Interviewer: The target is a GNAT family acetyltransferase from Eubacteriales.

Its sequence: MRWEDKMKEVVIRKALREDIERIEEIYEEFLDYEAEHGTVTNWIKGVYPTEKNALAGLENDTLFVGELDGKVIGSYILNHIQPDEYSKIDWKFSIDRPEDVIVIHTLCLDVKCQGLGLGKKFVNFALEYGRKIGCKVMRLDTYEFNEPAAKMYDKMGFRYAGKEKFFFENAILENLICFEYEL

The starting nanobody, numbered sequentially: QVQLQESGGGLVQPGGSLRLSCSASGSKKLIIVMGWYRQALGKQRELVANITFNGRTKYIDSVKGRFTISRDNAKNMVYLQMNSLKPEDTAVYFCNAKTSNSRDGADTYDYWGQGTQVTVSS

Folding the sequences together gives this model.
């Protein structure tokens, strides 16, 4: 019997304007959780992520949500924007054009849905999406102390590409570790 | 560093059509938005239409249904098909391209072409 598989089916789709309020709720609950239990992202409430980031993704048609049983339980931005610091990383795969690279930004999951493998499901969708639109490589970064994310990417077959200091949102100075995956 | 070159302007009678083209070169970053602005004599430059990398379009009300913007990402080209042209469409048309350094694409830098004249008169 496979009813557990049905209950864990995540459907990932482009976000709609109606999703923005729920995405902001997911961000706020996650940031509150990190404030109480310790950070693995080094994100800052009121700075990043906020509704502003989600709205920008919506306007550029790069914002996605994941639904479980009809309820939005996570969001990310998939685009071709590589932070400037990526130029300092020793990437294995050459790119000819920026659109050959797909990048995951702002992956944030509902804290109440832990233990369901949601991170992997979002990343798998992004890999398939990147292939579908003709990308050659996926790149991403995460906070250097985000051990769960690093282990997940390693187990999924991503190549560790390096670590670099990033400054973003005019407020967050941190070391991020970078990964890539040939599509 | 992005360089834009427009073509396709000219003189046309009311009710006629023109197709503007713009090529972008020299960009090391994704051009997240391309578009067309116009400036009539004695007026401020105004947006006509734009299109994101993923194909989302915006038009000002006065051109909806008459103009169509499209984009060829492989060639870094943007096009404006202008149908049912009216004398009030007379202007210099400027190509615009936007790049971004922000993860979400919100913080943009603008690049501009030199413009191409469109004149609609009998």
């Amino acid at each position: 019997m496979r009813w557990e598989d049905k209950m864990k089916e995540v459907v990932i789709r482009k976000a709609l304007r109606e999703d923005i309020e729920r995405i902001e709720e997911i961000y706020e609950e996650f940031l509150d959780y990190e404030a109480e239990h310790g950070t693995v992202t080094n994100w800052i409430k009121g700075v990043y992520p906020t509704e502003k980031n989600a709205l920008a993704g919506l306007e550029n048609d790069t914002l996605f949500v994941g639904e479980l049983d009809g309820k939005v339980i996570g969001s990310y931005i998939l685009n071709h924007i590589q932070p400037d610091e990526y130029s300092k990383i020793d990437w294995k795969f050459s790119i000819d054009r920026p659109e050959d690279v797909i990048v995951i930004h702002t992956l944030c999951l509902d804290v109440k849905c832990q233990g369901l493998g949601l991170g992997k499901k979002f990343v798998n969708f992004a890999l398939e999406y990147g292939r579908k639109i003709g990308c050659k490589v996926m790149r991403l970064d995460t906070y250097e102390f985000n051990e769960p994310a690093a282990k997940m990417y390693d187990k999924m077959g991503f190549r560790y590409a390096g670590k670099e200091k990033f400054f973003f949102e005019n407020a967050i100075l941190e070391n991020l570790i970078c990964f890539e995956y040939e599509l | 560093q992005v360089q834009l070159q427009e073509s396709g302007g000219g003189l046309v009678q009311p009710g006629g059509s023109l197709r503007l083209s713009c090529s972008a070169s020299g960009s090391k970053k994704l051009i997240i938005v391309m578009g067309w602005y116009r400036q009539a004599l004695g007026k401020q430059r105004e947006l006509v239409a734009n299109i994101t990398f993923n194909g989302r379009t915006k038009y000002i009300d006065s051109v909806k249904g008459r103009f169509t913007i499209s984009r060829d990402n492989a060639k870094n080209m943007v096009y404006l098909q202008m149908n049912s042209l009216k004398p009030e469409d007379t202007a210099v048309y400027f190509c615009n391209a936007k790049t971004s350094n922000s993860r979400d694409g919100a913080d943009t830098y603008d690049y501009w072409g030199q413009g191409t004249q469109v004149t609609v008169s009998s």

Designer: All structures and binding effects here are computed, and none has been checked by experiment.

Interviewer: The first candidate gives the nanobody threonine in place of Leu30, phenylalanine in place of Lys58, serine in place of Arg103 and tyrosine in place of Gly105. What happens?

Designer: It is expected to reduce affinity sharply, and no reliable pose emerges. Lys58 and Arg103 originally form salt bridges with the target's Glu59 and Asp141. Their neutral replacements cannot, though any of the four changes could be responsible.

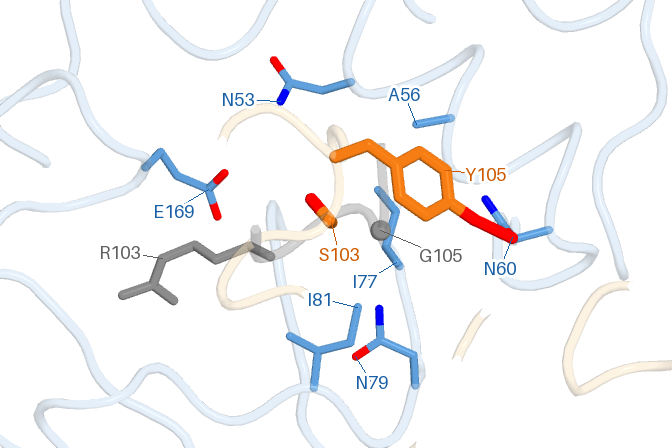
Serine in place of Arg103 and tyrosine in place of Gly105, with old side chains gray, new ones orange, and target residues including Asn60, Asn79 and Ile81 blue. Here and below, any dashes link polar atoms that lie close in one sampled model; the description keeps to bonds found in a majority of the models.

Interviewer: What about histidine in place of Asn54 and asparagine in place of Lys58, both in CDR2?

Designer: That pair is expected to reduce affinity greatly. Asn54 hydrogen-bonds to the backbone of target Asp61, which histidine only grazes. The shorter, neutral Asn58 gives up the salt bridge to target Glu59, so the loop probably loses its polar anchoring.

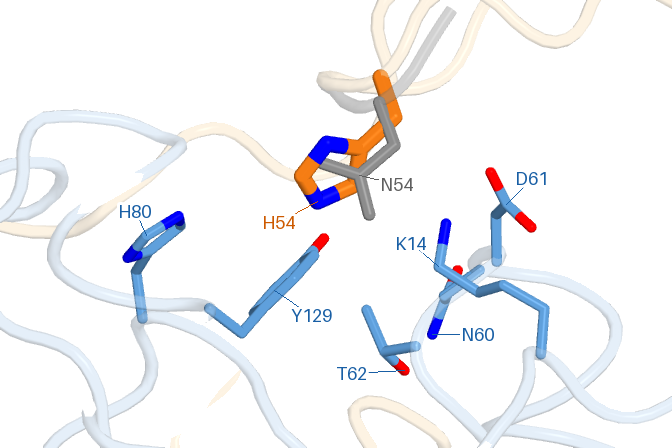
Histidine in place of Asn54, with target Asn60, Asp61, Thr62 and His80.

Interviewer: And isoleucine in place of Lys29, arginine in place of Phe53, lysine in place of Arg56 and leucine in place of Arg103?

Designer: They are expected to reduce affinity severely. The complex cannot be modeled with confidence. Plausible costs include Lys29's salt bridge to target Asp84 and the fit of Phe53's ring against target His80 and Glu99.

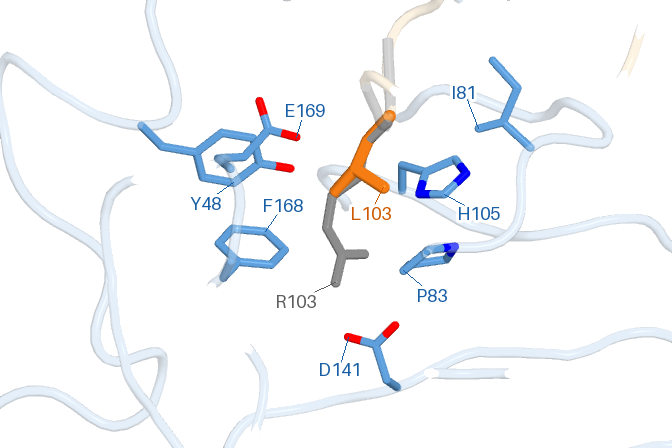
Leucine in place of Arg103, with target Pro83, His105, Asp141 and Phe168.

Interviewer: Suppose we take alanine in place of Leu30, glycine in place of Ser100, histidine in place of Arg103 and leucine in place of Asp104.

Designer: This too is expected to reduce affinity greatly, leaving the pose uncertain. Leucine cannot reproduce Asp104's side-chain hydrogen bond to target Asn53, and alanine offers less surface than Leu30 to target His80 and Pro98. Both losses may contribute.

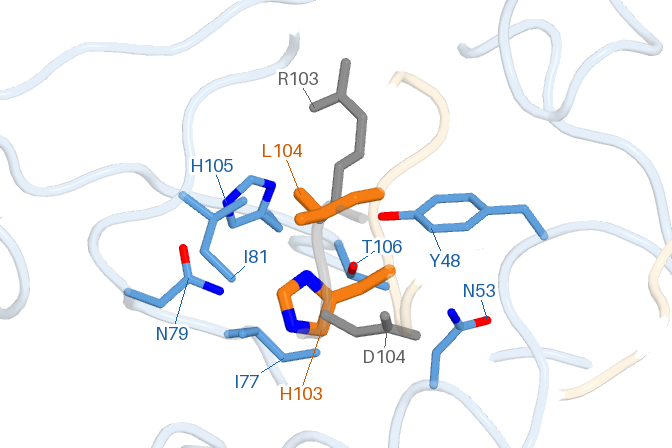
Histidine in place of Arg103 and leucine in place of Asp104, with target Asn53, Asn79 and His105.

Interviewer: How do glutamate in place of Ser100 and serine in place of Asn101 fare?

Designer: They are expected to reduce affinity by a wide margin. The original CDR3 residues only brush target Ile81 and Asp84, and there is no dependable new pose, so the contacts don't explain it. Repulsion between glutamate and that aspartate is one possibility.

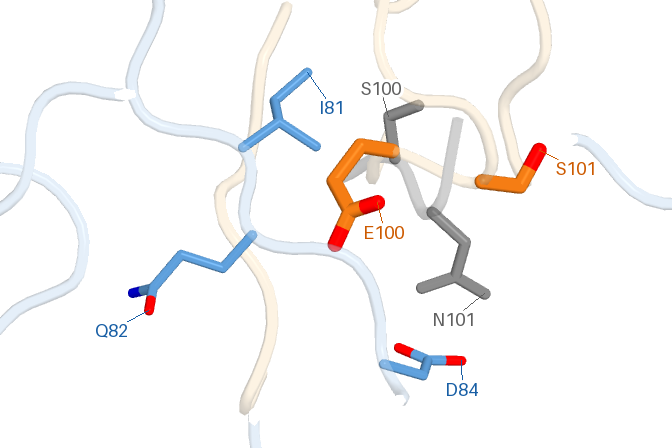
Glutamate in place of Ser100 and serine in place of Asn101, with target Ile81, Gln82 and Asp84.

Interviewer: What follows from tyrosine in place of Lys29, glycine in place of Thr52, aspartate in place of Asn54 and serine in place of Asp104?

Designer: The combination is expected to reduce affinity steeply. With no trustworthy pose, I can only infer why: it removes the positive charge paired with target Asp84 and adds a negative one where Asn54 meets target Asp61.

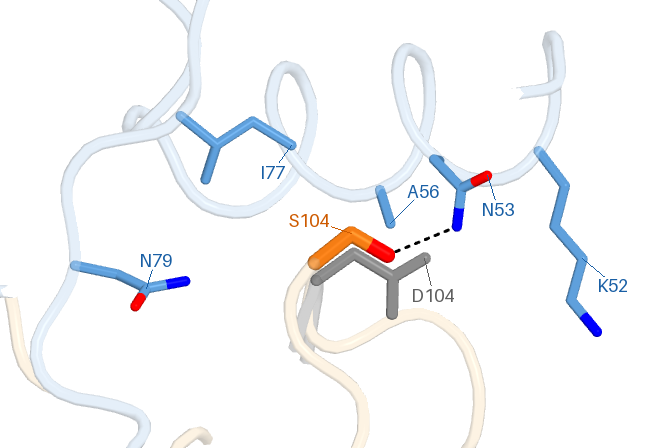
Serine in place of Asp104, with target Lys52, Asn53 and Ala56.

Interviewer: Consider glycine in place of Asn54, alanine in place of Thr57, tyrosine in place of Ala106 and lysine in place of Tyr109.

Designer: That candidate is expected to reduce affinity. Tyr106 gains packing against target Lys52 and Ala56, but glycine loses the hydrogen bond to target Asp61, and the binder's Leu30 leaves target Glu99. The losses apparently outweigh the gain. Positions 57 and 109 make no lasting contact before or after.

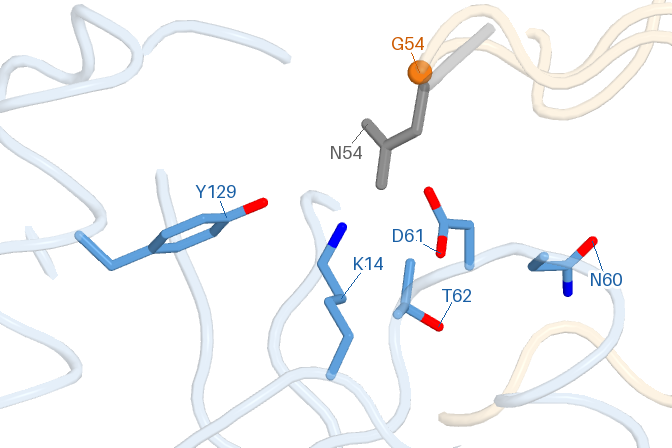
Glycine in place of Asn54, with target Asn60, Asp61 and Thr62.

Interviewer: What about valine in place of Ile32 and proline in place of Arg103?

Designer: Together they are expected to enhance affinity, and this becomes the working design. Proline gives up the salt bridge to target Asp141 but keeps the backbone hydrogen bond to target Asn79, nestling against the target's Tyr48, His105, Phe168 and Glu169. Its ring may suit this largely aromatic patch while stiffening CDR3. The smaller valine loosens contact with target Ile81. Neither change appears alone, so the credit cannot be divided.

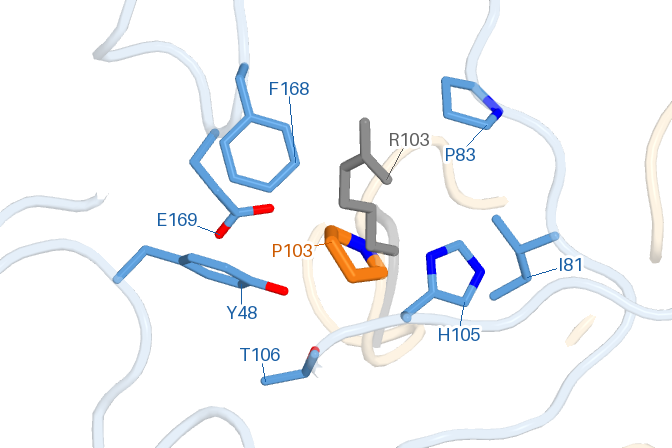
Proline in place of Arg103, with target Tyr48, His105, Phe168 and Glu169.

Interviewer: From there, take alanine in place of Leu30, serine in place of Asn101, tyrosine in place of Asp104 and phenylalanine in place of Asp107.

Designer: Those changes are expected to reduce affinity drastically, with no convincing bound arrangement. Shrinking Leu30 and Asn101 may cost packing against target His80 and Asp84, respectively, and tyrosine may fit poorly where Asp104 bonds to target Asn53.

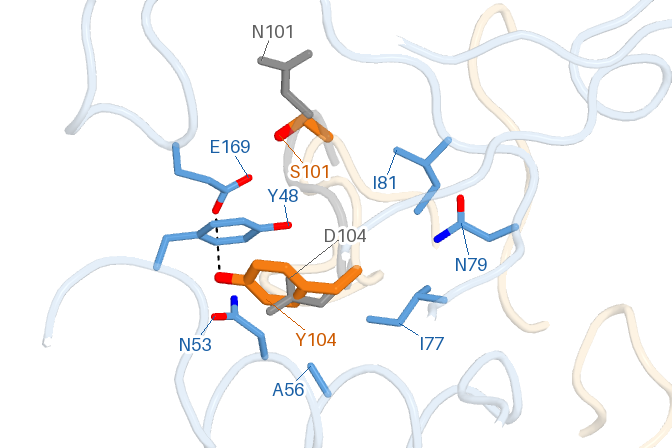
Tyrosine in place of Asp104 and serine in place of Asn101, with target Asn53, Ala56 and Ile81.

Interviewer: And histidine in place of Thr52 with tyrosine in place of Arg56?

Designer: The pair is expected to reduce affinity strongly. Histidine gains a hydrogen bond to target Asn60, but tyrosine loses arginine's salt bridge to target Asp61 and its bond to the backbone of target Leu58. The binder's Asn54 also switches its hydrogen bond from target Asp61 to Asn60. This acidic patch seems to suit arginine better than a neutral ring.

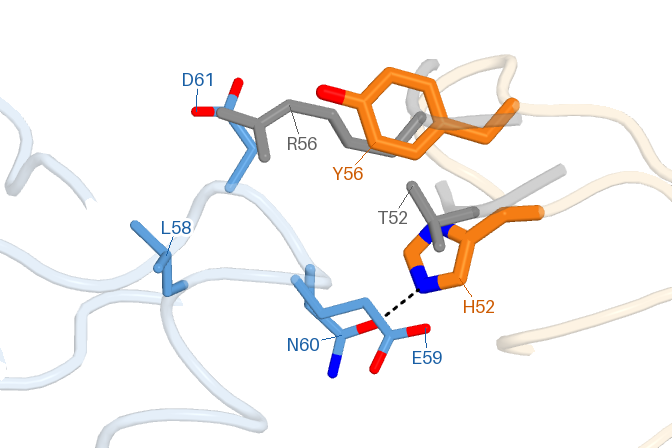
Tyrosine in place of Arg56 and histidine in place of Thr52, with target Leu58, Glu59, Asn60 and Asp61.

Interviewer: How about serine in place of Lys29, alanine in place of Val32, tryptophan in place of Phe53 and isoleucine in place of Ser100?

Designer: Collectively, they are expected to reduce affinity sharply, and the binder's placement is unresolved. Serine cannot keep the salt bridge to target Asp84, while tryptophan might crowd target His80 and Glu99.

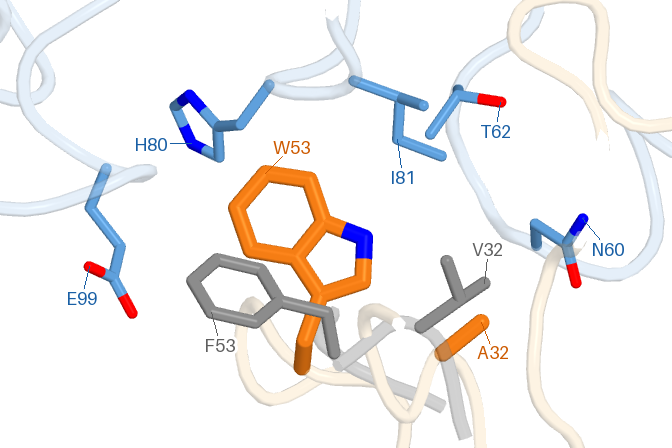
Tryptophan in place of Phe53 and alanine in place of Val32, with target His80, Ile81 and Glu99.

Interviewer: Within CDR3, what of asparagine in place of Ser100, serine in place of Asn101, serine in place of Asp104 and valine in place of Ala106?

Designer: This candidate is expected to reduce affinity greatly. Ser104 hydrogen-bonds to target Asn53 and Glu169, and Val106 rests against target Lys52 and Asn53. However, Ser101 leaves target Asp84, and Pro103 trades its packing against the target's His105, Phe168 and Glu169 for Pro83. The loop may sit less well overall despite its local gains.

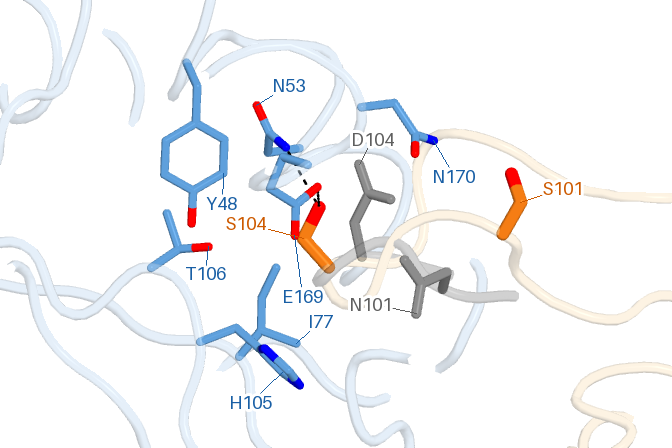
Serine in place of both Asp104 and Asn101, with target Asn53, Glu169 and Asn170.

Interviewer: Suppose it is isoleucine in place of Lys29, methionine in place of Thr52, valine in place of Arg56 and tyrosine in place of Asp104.

Designer: That set is expected to reduce affinity severely. No credible pose results, but the binder loses its charged partners for target Asp84 and Asp61, which hydrophobic side chains are unlikely to make up for.

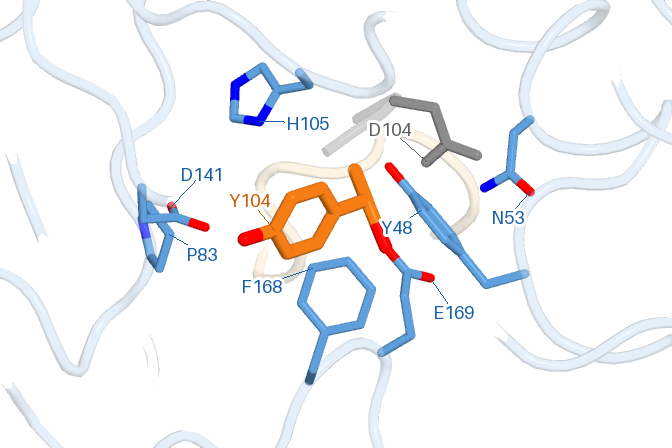
Tyrosine in place of Asp104, with target Tyr48, Asn53, His105 and Phe168.

Interviewer: In CDR1, what do leucine in place of Lys28 and tyrosine in place of Leu30 do?

Designer: They are expected to reduce affinity. Position 28 loses only a glancing contact. Position 30 moves from the target's His80 and Pro98 to its Ile81, Pro83 and Asp84, hydrogen-bonding to the aspartate's backbone. The pose shifts, and the binder's Asn54 and Arg56 lose their bonds to the target backbone. Accommodating the larger ring may therefore come at CDR2's expense.

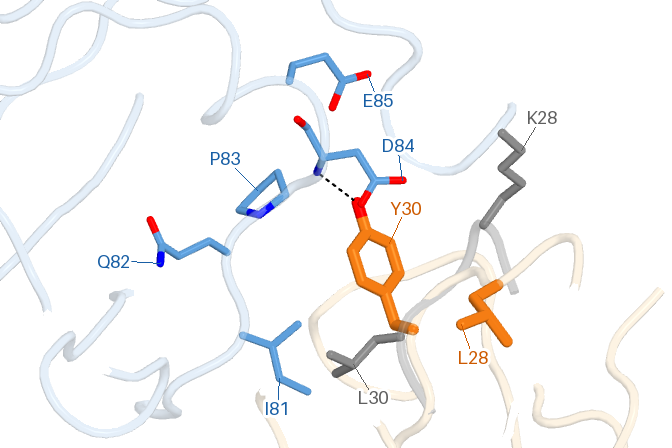
Tyrosine in place of Leu30 and leucine in place of Lys28, with the old binder overlaid on the new pose beside target Ile81, Pro83 and Asp84.

Interviewer: And isoleucine in place of Val33, glutamate in place of Thr99, serine in place of Ala106 and aspartate in place of Tyr109?

Designer: These are expected to enhance affinity, so all four join the working design. Val33 only skims target Asn60, whereas the longer isoleucine packs against target Glu59. Ala106 merely brushes target Ala56, while serine's hydroxyl hydrogen-bonds to target Asn53. Positions 99 and 109 have no stable target contact either way. The new contacts plausibly outweigh losses elsewhere, including Arg56's bond to target Leu58, though no change is isolated.

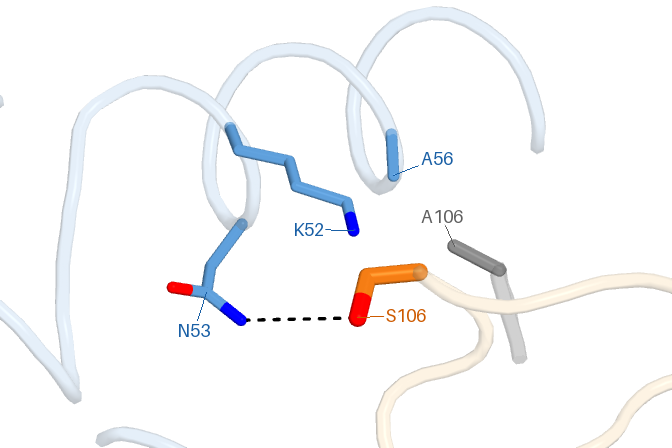
Serine in place of Ala106, with target Lys52, Asn53 and Ala56.

Interviewer: What happens with tyrosine in place of Phe53 and tyrosine in place of Asp104?

Designer: The two are expected to reduce affinity steeply. Tyr53 stays against target His80 and hydrogen-bonds to target Glu99. Tyr104 adds packing against target Tyr48 and Phe168, but now bonds to target Asn53 through backbone. The binder's Gly105 and Ser106 lose their hydrogen bonds to target Asn60 and Asn53, suggesting that the bulk disrupts a polar network.

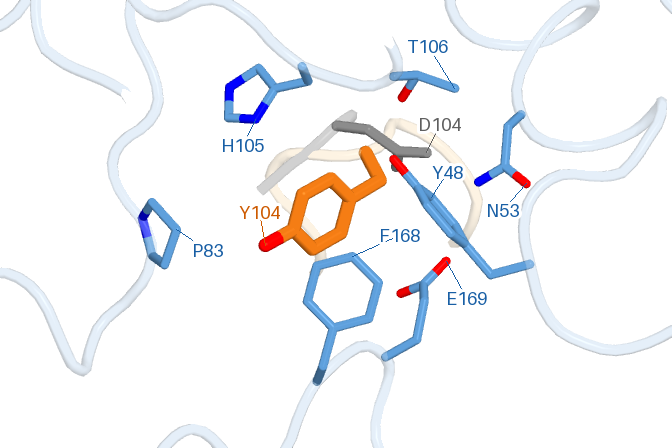
Tyrosine in place of Asp104, with target Tyr48, Asn53, Phe168 and Glu169.

Interviewer: Consider tyrosine in place of Ile33, histidine in place of Asn101, asparagine in place of Pro103 and serine in place of Asp107.

Designer: Relative to the working design, this is expected to reduce affinity greatly. Tyr33 adds hydrogen bonds to target Glu59 and Asn60. Yet positions 101 and 107 lose theirs to target Asn170, and the salt bridge from Asp107 to target Lys52 disappears. Asn103 bonds to the backbone of target Glu169 but lacks proline's backbone bonds to target Asn79 and His105. The CDR3 losses probably dominate.

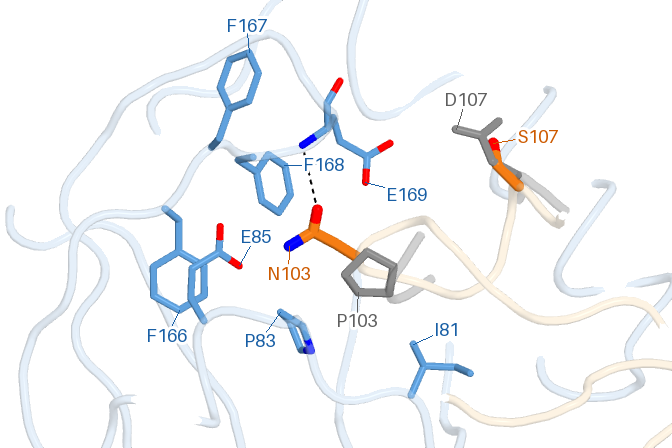
Asparagine in place of Pro103 and serine in place of Asp107, with target Pro83, Phe168 and Glu169.

Interviewer: Which design comes out best overall?

Designer: The working design carrying Val32, Ile33, Glu99, Pro103, Ser106 and Asp109. Together these changes are expected to enhance affinity greatly over the start, and the interface is modeled with confidence.

Its sequence: QVQLQESGGGLVQPGGSLRLSCSASGSKKLIVIMGWYRQALGKQRELVANITFNGRTKYIDSVKGRFTISRDNAKNMVYLQMNSLKPEDTAVYFCNAKESNSPDGSDTDDYWGQGTQVTVSS

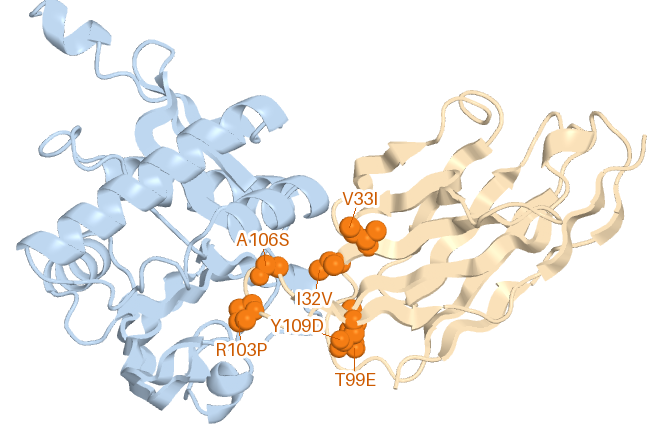
The whole final complex, with the target pale blue, the binder pale orange and side chains that differ from the start as orange spheres.

Interviewer: So what does this target want from a binder?

Designer: In CDR1, the predictions favor a positive Lys29 for target Asp84, Leu30 against target His80 and Ile81, and modest aliphatic residues at 32 and 33 beside target Asn60 and Glu59. In CDR2, they favor Phe53's ring against target His80 and Glu99, with a hydrogen-bonding Asn54 and a positive Arg56 at target Asp61.

In CDR3, they favor a compact proline at 103 among small polar residues: Asn101 for target Asn170, Asp104 and Ser106 for target Asn53, and a negative Asp107 for target Lys52. Gly105 offers its backbone to target Asn60.

They disfavor removing those charged partners, replacing Asn54, or putting large rings at 30 and 104. Because every candidate combines changes, these preferences are inferences, but new contacts repeatedly fail to improve predicted affinity when the existing hydrogen-bond network comes apart.